# A nanobody against a lasso peptide biosynthesis protein

A phenylalanine on one helix of this target met both the framework and the CDR3 loop of the starting nanobody. The target is a lasso peptide biosynthesis protein from Eubacteriales, possibly a single domain of it. Every structure and binding effect here was computed, and none was measured.

Target sequence: MEELLCKLLKYMKAEHWVGACHATSSVLFVALSELGYNPILCIGEVRYKEILFDHSWIELDGKIIDLALSMALKDVDVSAPIVLDKDLSTLQKYEGQYGVTDGNGLDFEANSIMKNSFLDYMNGFPGLKNGLWDVVNIILDGKQNIDKLRIKYESVERNYINKKIY

Starting nanobody: QVQLVESGGGLVQPGGSLRLSCAASGFTFSYYNMYWVRQAPGKGPEWLSHMGANSNYAKYTDSVKGRFTISRDNAKNTLYLQMNSLKPDDTAVYYCVALSIYFGGEIYWGQGTQVTVSS

Backbone model:
């Protein structure tokens, strides 16, 4: 698992993936599943201090994996990856709240993502022949049959998490 | 500077047709999902249709499915909406919207074009 996360972080930095939480989590979901893990692909609102924003992340055995936070568009106070509940900058448990809501629901971008099938989302990534499936193949060392992956993951749905924080 | 400019709106009788266009500039058009959104008087915005960045899929809300057709020409940086069998309930301002669903950033809105369906 650690080698996979490192490869994805290196890819995100090299390709300048800023604000790419939905793409990052989607790639990571497929790659972790291919390695035999049982990840959950989550979407919802996340609160760090006084900032509430729409986000996507991975849950694995009840713990958070959030690599895209290190490449956020906005200046949130957390700028390092979260790996299995650990903030890699502080080496402590992350301080944010994942899947919380103030009652306003998802924004236009997040709702638009929810209107697409997972297959359409993965295929539609611009600038790559096979969309995000090419990124999955890269971080899994180039051994994947993409058409087989498309069939295997065609029915994936994102889990909308919306716990009220008051 | 990003611009989205809608055209092709106007007054039409019930049962008529209109074709909307949206000319885009100031960004890489082929990297963005494109949307048609309308807003009727006294109502909130309503998503109608969108098309994937590389034209690989199109989605429609139920109320326009079968009557409206979204298309795009990435070589001309233009989005289209063919509207057939128009009803008075289709009266609204129609907006072109550009969004990347892969990278964070601004949502770009056009100025809107008025469509009025009336006898």
């Amino acid at each position: 698992m650690e080698e996979l996360l490192c490869k994805l972080l290196k890819y995100m930095k090299a390709e300048h993936w800023v604000g790419a939480c939905h793409a990052t989590s989607s790639v990571l979901f497929v790659a972790l599943s291919e390695l035999g893990y049982n990840p959950i692909l989550c979407i919802g609102e996340v609160r760090y201090k006084e900032i509430l924003f729409d986000h996507s992340w991975i849950e694995l055995d009840g713990k958070i994996i959030d690599l895209a936070l290190s490449m956020a568009l906005k200046d949130v106070d957390v700028s390092a990856p979260i790996v299995l509940d650990k903030d890699l900058s502080t080496l402590q448990k992350y301080e944010g709240q994942y899947g919380v809501t103030d009652g306003n629901g998802l924004d236009f971008e997040a709702n638009s993502i929810m209107k697409n099938s997972f297959l359409d989302y993965m295929n539609g990534f611009p600038g790559l022949k096979n969309g995000l499936w090419d990124v999955v193949n890269i971080i899994l060392d180039g051994k994947q049959n993409i058409d087989k992956l498309r069939i295997k993951y065609e029915s994936v749905e994102r889990n909308y998490i919306n716990k009220k924080i008051y | 500077q990003v611009q989205l400019v809608e055209s092709g709106g106007g007054l039409v009788q019930p049962g008529g047709s209109l074709r909307l266009s949206c000319a885009a500039s100031g960004f890489t058009f082929s990297y963005y999902n494109m949307y048609w959104v309308r807003q009727a008087p006294g109502k909130g915005p309503e998503w109608l249709s969108h098309m994937g960045a590389n034209s690989n899929y199109a989605k429609y809300t139920d109320s326009v499915k079968g009557r409206f057709t979204i298309s795009r020409d990435n070589a001309k940086n233009t989005l289209y909406l063919q509207m057939n069998s128009l009803k008075p309930d289709d009266t609204a301002v129609y907006y072109c919207v550009a969004l990347s669903i892969y990278f964070g950033g601004e949502i770009y809105w056009g100025q809107g074009t008025q469509v009025t369906v009336s006898s």

Numbering runs sequentially along each chain, with no antibody numbering scheme. Each design was made from the best so far, called the template, and compared with it. Substitutions are always in the binder.

## The tip of CDR3

The first design was A53V+L99F+F103M. Binder A53 had grazed target G124, L99 had packed on target F108 and E109, and F103 had rested on target W17, A20 and F125. The predicted verdict was an impaired binder. No reliable pose emerged, so the cause stayed unclear, though losing the ring at 103 may have contributed.

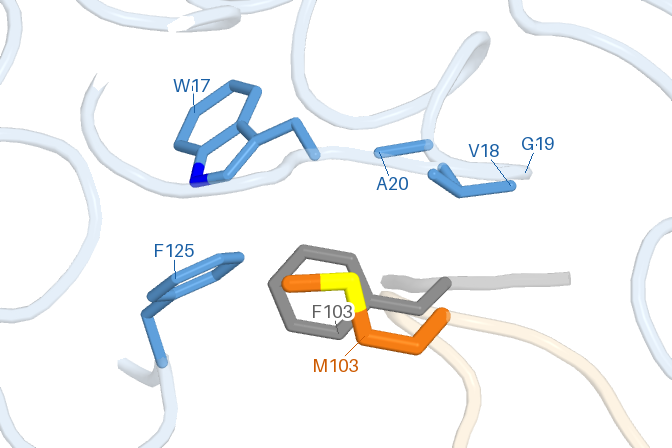
F103M near target W17, A20 and F125, with the old side chain gray, the new one orange and target residues blue. Throughout, dashed lines are the polar contacts of just the one model drawn; the text follows the consensus of the predictions, so the two can differ.

Next came A53R+Y102W+G104T. Binder A53 had only brushed the target, Y102 had lain against target Y121, G124, F125, P126 and L132, and G104 had made a backbone hydrogen bond with target G19. The predicted grip tightened greatly, and this became the template.

R53 hydrogen-bonded to the backbone of target G124 and packed on G124 and P126. W102 kept most of the tyrosine's packing and its bond to the target Y121 backbone, while T104 added a side-chain bond to the target G19 backbone. These new bonds to exposed backbone plausibly helped, although binder K59 lost its salt bridge with target D120.

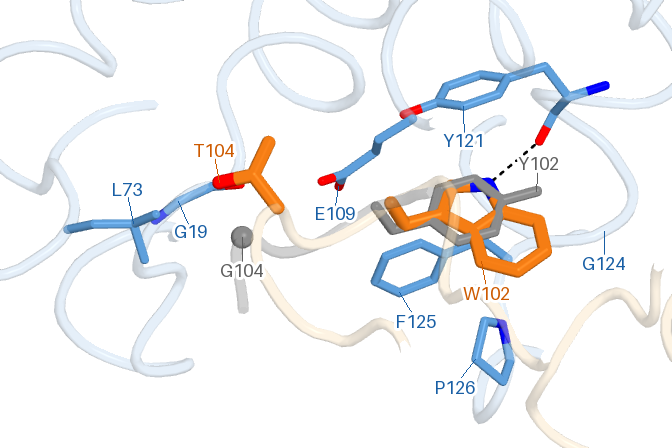
Y102W and G104T near target G19, Y121, F125 and P126.

## Along the target's helices

In N33D+S100N+I101V, the old N33 and S100 had skimmed target N116 and E109, respectively. I101 had packed on target I113 and Y121, with a backbone hydrogen bond to Y121. Bearing these substitutions, the binder was predicted to bind more strongly, and it became the template. The new residues made much the same contacts, leaving the gain largely unexplained. Elsewhere, binder W102 reached target A23 and binder W109 met target F108.

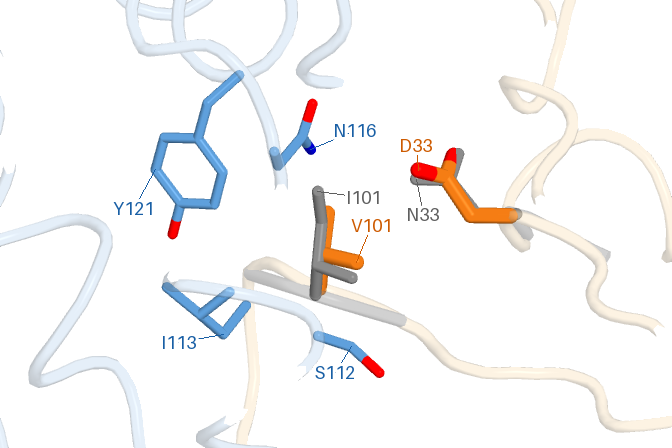
I101V and N33D near target I113, N116 and Y121.

Y57L+V101Q replaced a tyrosine lying on target D120 and the valine against target I113 and Y121. The pair was a large setback for predicted binding. Q101 added hydrogen bonds to target S112 and N116, but L57 made no lasting contact. The new bonds may not have repaid the lost packing and the cost of stripping water from a polar side chain.

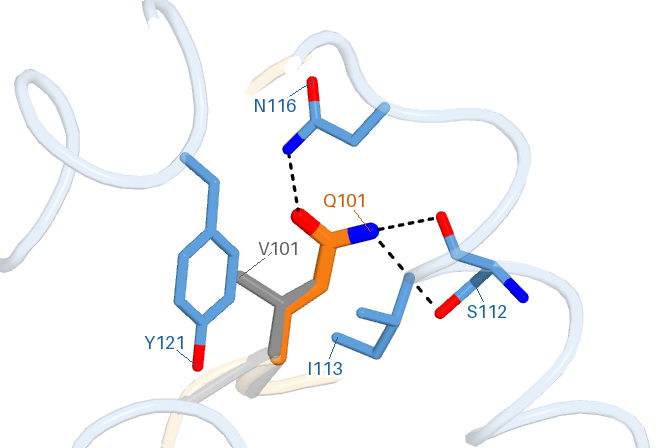
V101Q near target S112, I113, N116 and Y121.

S55G+L99I changed a serine with no lasting target contact and a leucine that by then packed only on target E109. The computed verdict was an improved binder, which became the template. I99 touched both target F108 and E109, while G55 stayed clear. Isoleucine's branching may have suited this helix face, though the glycine could also have helped by relaxing CDR2.

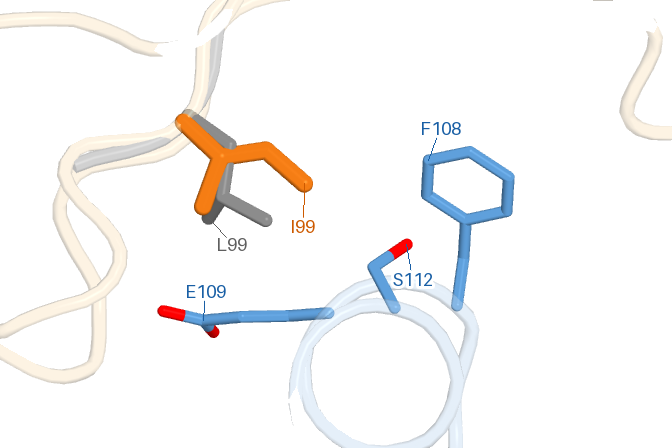
L99I beside target F108, E109 and S112.

Y35Q+I99S+W102Q altered the tyrosine on target S112, the isoleucine on target F108 and E109, and the tryptophan spanning target A23, Y121, F125 and their neighbours. The modelled grip loosened sharply. No dependable pose was found, perhaps because so much hydrophobic surface had turned polar.

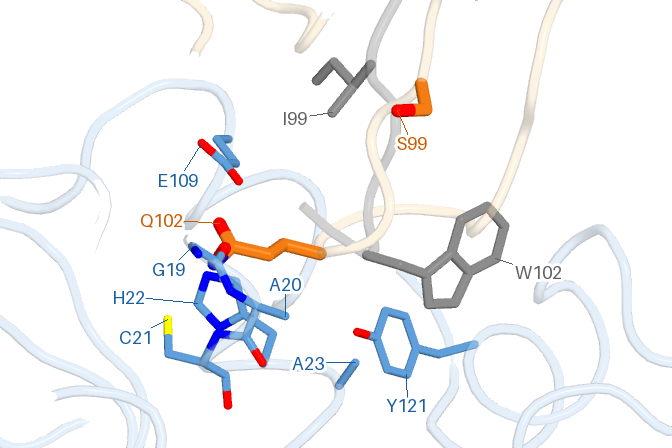
W102Q and I99S near target A23, E109 and Y121.

## Where CDR1 and CDR2 flank CDR3

Before Y35H+R53Y, binder Y35 had packed on target S112 and R53 had held target G124 and P126. With these substitutions, the binder was expected to bind far less strongly. H35 hydrogen-bonded to target S112, and Y53 to the backbone of target D120 and G124. However, position 53 left target P126, binder Y57 left target D120 and binder W102 left target A23, suggesting that the lost packing outweighed the added bonds.

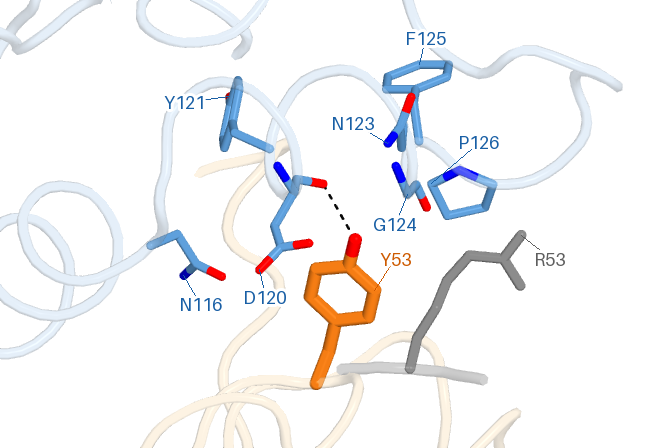
R53Y near target D120, G124 and P126.

V101H+W102M changed the valine on target I113 and Y121 and the tryptophan beside it, which also covered target F125 and P126. This was a major setback for computed binding, and the pose became uncertain. Histidine may have crowded the valine's niche, and flexible methionine may have been a poor replacement for a broad ring.

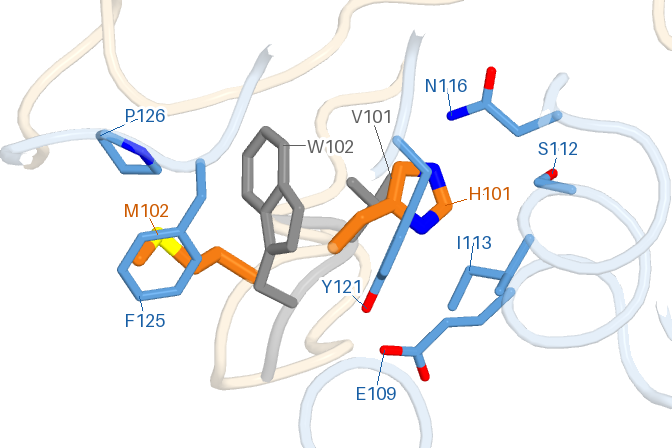
W102M and V101H laid onto the template's pose, near target I113, Y121, F125 and P126.

In I99K+T104S+I107V, the old I99 had packed on target F108 and E109, T104 had bonded to target G19, and I107 had leaned on target E109. The predicted verdict was a badly impaired binder. S104 kept the G19 bonds and added one to target E109, but K99 only grazed E109 and V107 lost steady contact. The pose shifted, taking binder V37 off target F108, so weaker hydrophobic packing was a likely cause.

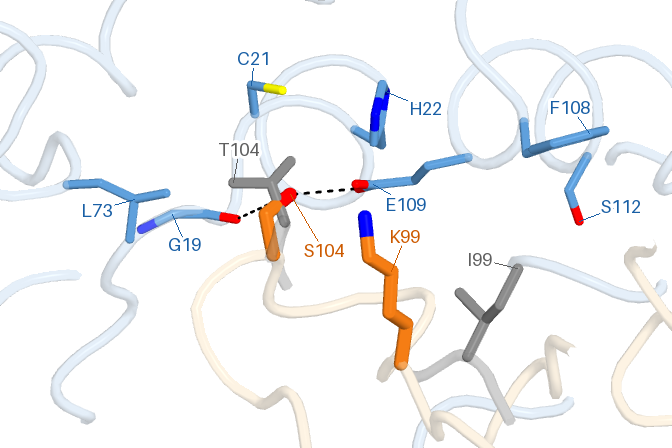
T104S and I99K near target G19, F108 and E109.

D33E+I99V+G105L involved an aspartate skimming target N116, the isoleucine on target F108 and E109, and a glycine whose backbone bonded to target E109. The predicted grip loosened greatly. E33 hydrogen-bonded to target N116 and L105 reached target L73, but neither V99 nor L105 held E109, and binder W47 left target F108. Giving up those helix contacts probably cost more than the new ones supplied.

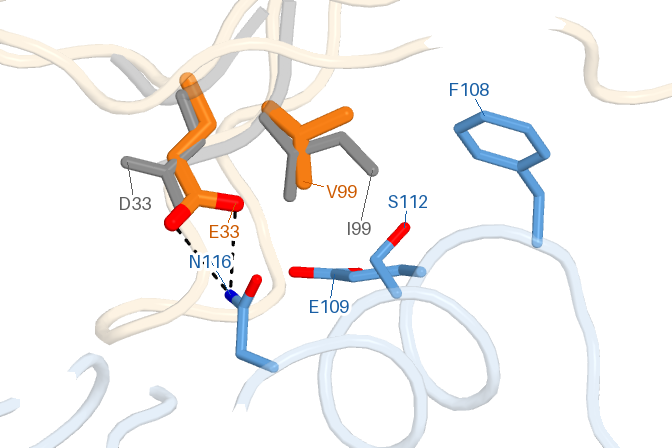
I99V and D33E near target F108, E109 and N116.

Y35R+R53H+K59N replaced the tyrosine on target S112, the arginine on target G124 and P126, and a lysine loosely touching target K115 to S117 and D120. So altered, the binder was modelled to bind much less strongly. R35 packed on target F108 and bonded to target S112, but H53 and N59 merely brushed the surface. As with tyrosine at 53, the P126 contact vanished, hinting that arginine's long reach mattered.

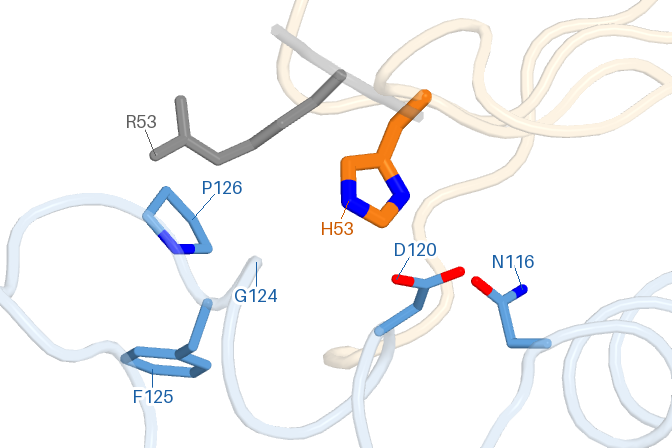
R53H near target D120, G124 and P126.

## CDR3 and the target's aromatic residues

Y57H+V101Y+F103T changed the residues lying, in turn, on target D120, on target I113 and Y121, and on target W17, A20 and F125. The combination was a severe setback for predicted binding and gave no trustworthy pose. Tyrosine may have been too bulky at 101, and threonine too small to cover the patch under 103.

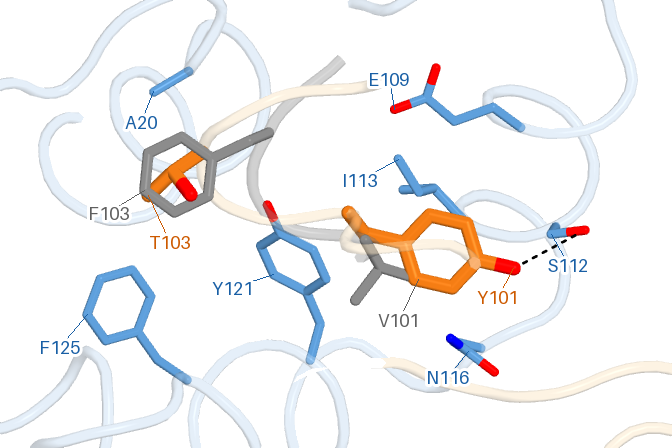
V101Y and F103T near target A20, I113, Y121 and F125.

In Y31R+I99R+F103Y, the old Y31 had packed on target P126, I99 on target F108 and E109, and F103 on target W17, A20 and F125. The modelled verdict was a strongly impaired binder. R31 and Y103 kept those contacts, while R99 formed a salt bridge with target E109 but left F108. The pose shifted, and binder R53 lost its bond to target G124. As with lysine, a positive charge at 99 seemed a poor trade for hydrophobic packing.

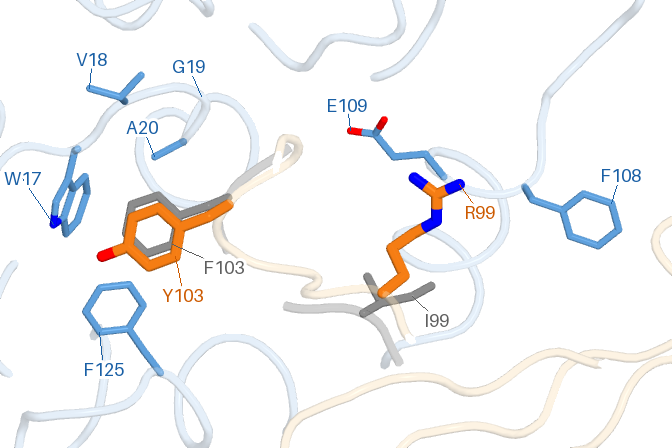
F103Y and I99R near target W17, F108, E109 and F125.

F103D+T104V+I107P altered the ring on target W17, A20 and F125, the threonine bonded to target G19, and the isoleucine on target E109. The computed grip weakened drastically, with no credible pose. Aspartate would put a charge on a hydrophobic patch, valine lacks threonine's hydroxyl, and proline could distort the loop, so any of them might have been responsible.

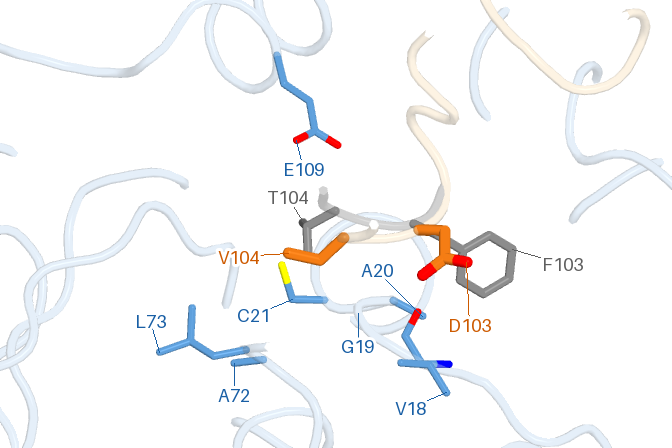
T104V and F103D near target G19, A20 and E109.

Before D33L+Y57I+W102V, binder D33 had grazed target N116, Y57 had rested on target D120, and W102 had covered the patch around target Y121 and F125. Carrying these substitutions, the binder was predicted to bind far more weakly. Its pose was unresolved, but valine probably could not fill the tryptophan's space.

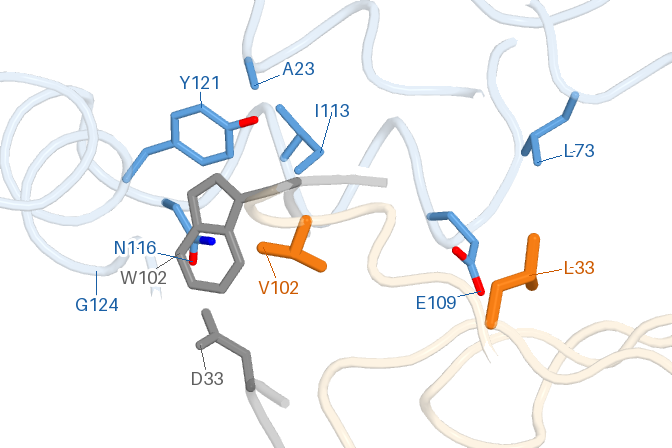
W102V and D33L near target A23, N116, Y121 and G124.

W102M+T104L+I107H replaced that same tryptophan, the threonine bonded to target G19 and the isoleucine on target E109. It was a large setback for expected binding, again without a reliable pose. The loss of both the ring at 102 and the hydroxyl at 104 offered a plausible explanation.

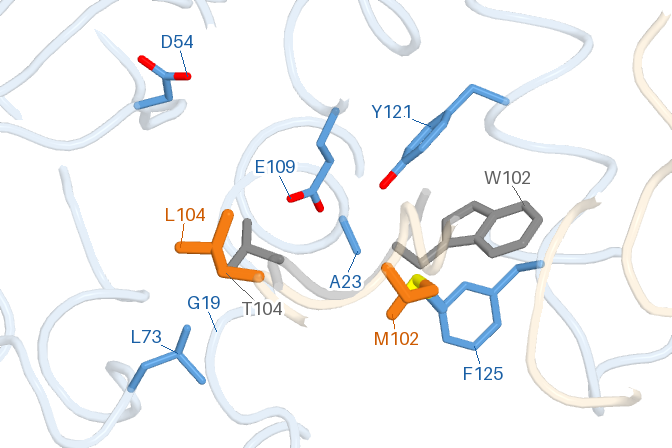
W102M and T104L near target G19, A23, Y121 and F125.

V101I+F103G+I107Y changed the valine on target I113 and Y121, the phenylalanine on target W17, A20 and F125, and the isoleucine on target E109. The predicted verdict was a greatly impaired binder, with no convincing pose. Isoleucine had been accommodated at 101 earlier, so suspicion fell more on the missing ring at 103 or the added bulk at 107.

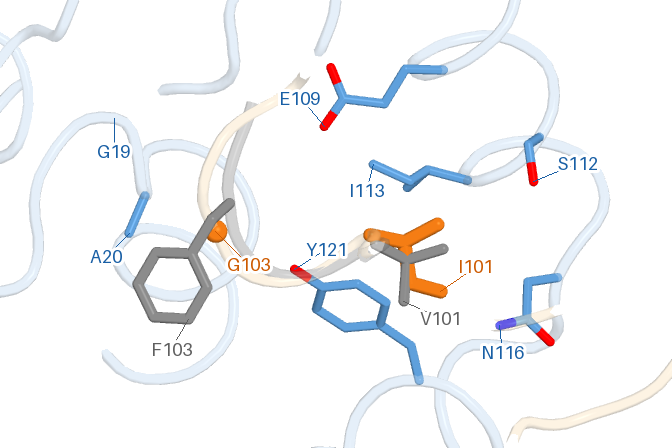
V101I and F103G near target G19, A20, I113 and Y121.

## What this target wants

The best design carried N33D+A53R+S55G+L99I+S100N+I101V+Y102W+G104T. It was predicted to bind far better than the start, and its interface was modelled with confidence.

Final nanobody: QVQLVESGGGLVQPGGSLRLSCAASGFTFSYYDMYWVRQAPGKGPEWLSHMGRNGNYAKYTDSVKGRFTISRDNAKNTLYLQMNSLKPDDTAVYYCVAINVWFTGEIYWGQGTQVTVSS

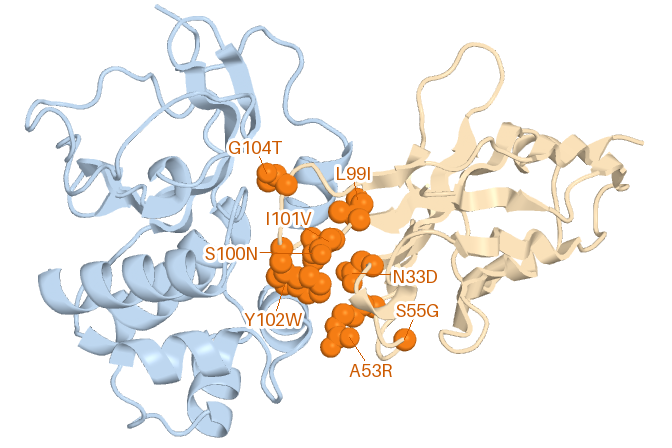
The whole final complex, with the target pale blue, the binder pale orange and side chains that differ from the start as orange spheres.

Substitutions always came in groups, so preferences at single positions are inferences. The predictions favored a hydrophobic CDR3: isoleucine at 99 against target F108 and E109, a compact branched residue at 101 against target I113 and Y121, tryptophan at 102 across target Y121, F125 and P126, and phenylalanine at 103 over target W17 and A20. Binder V37, W47, V97 and W109 completed the packing around target F108.

Around that core, they favored arginine at 53 and threonine at 104 for bonding to exposed target backbone. They also favored keeping G105 and I107 by target E109, and the tyrosines at 31, 35 and 57 on target P126, S112 and D120.

The changes to avoid, by these predictions, were removing the rings at 102 or 103, placing charged or polar groups at 99, and putting large or polar side chains at 101. New hydrogen bonds and even a salt bridge did not rescue designs that gave up packing.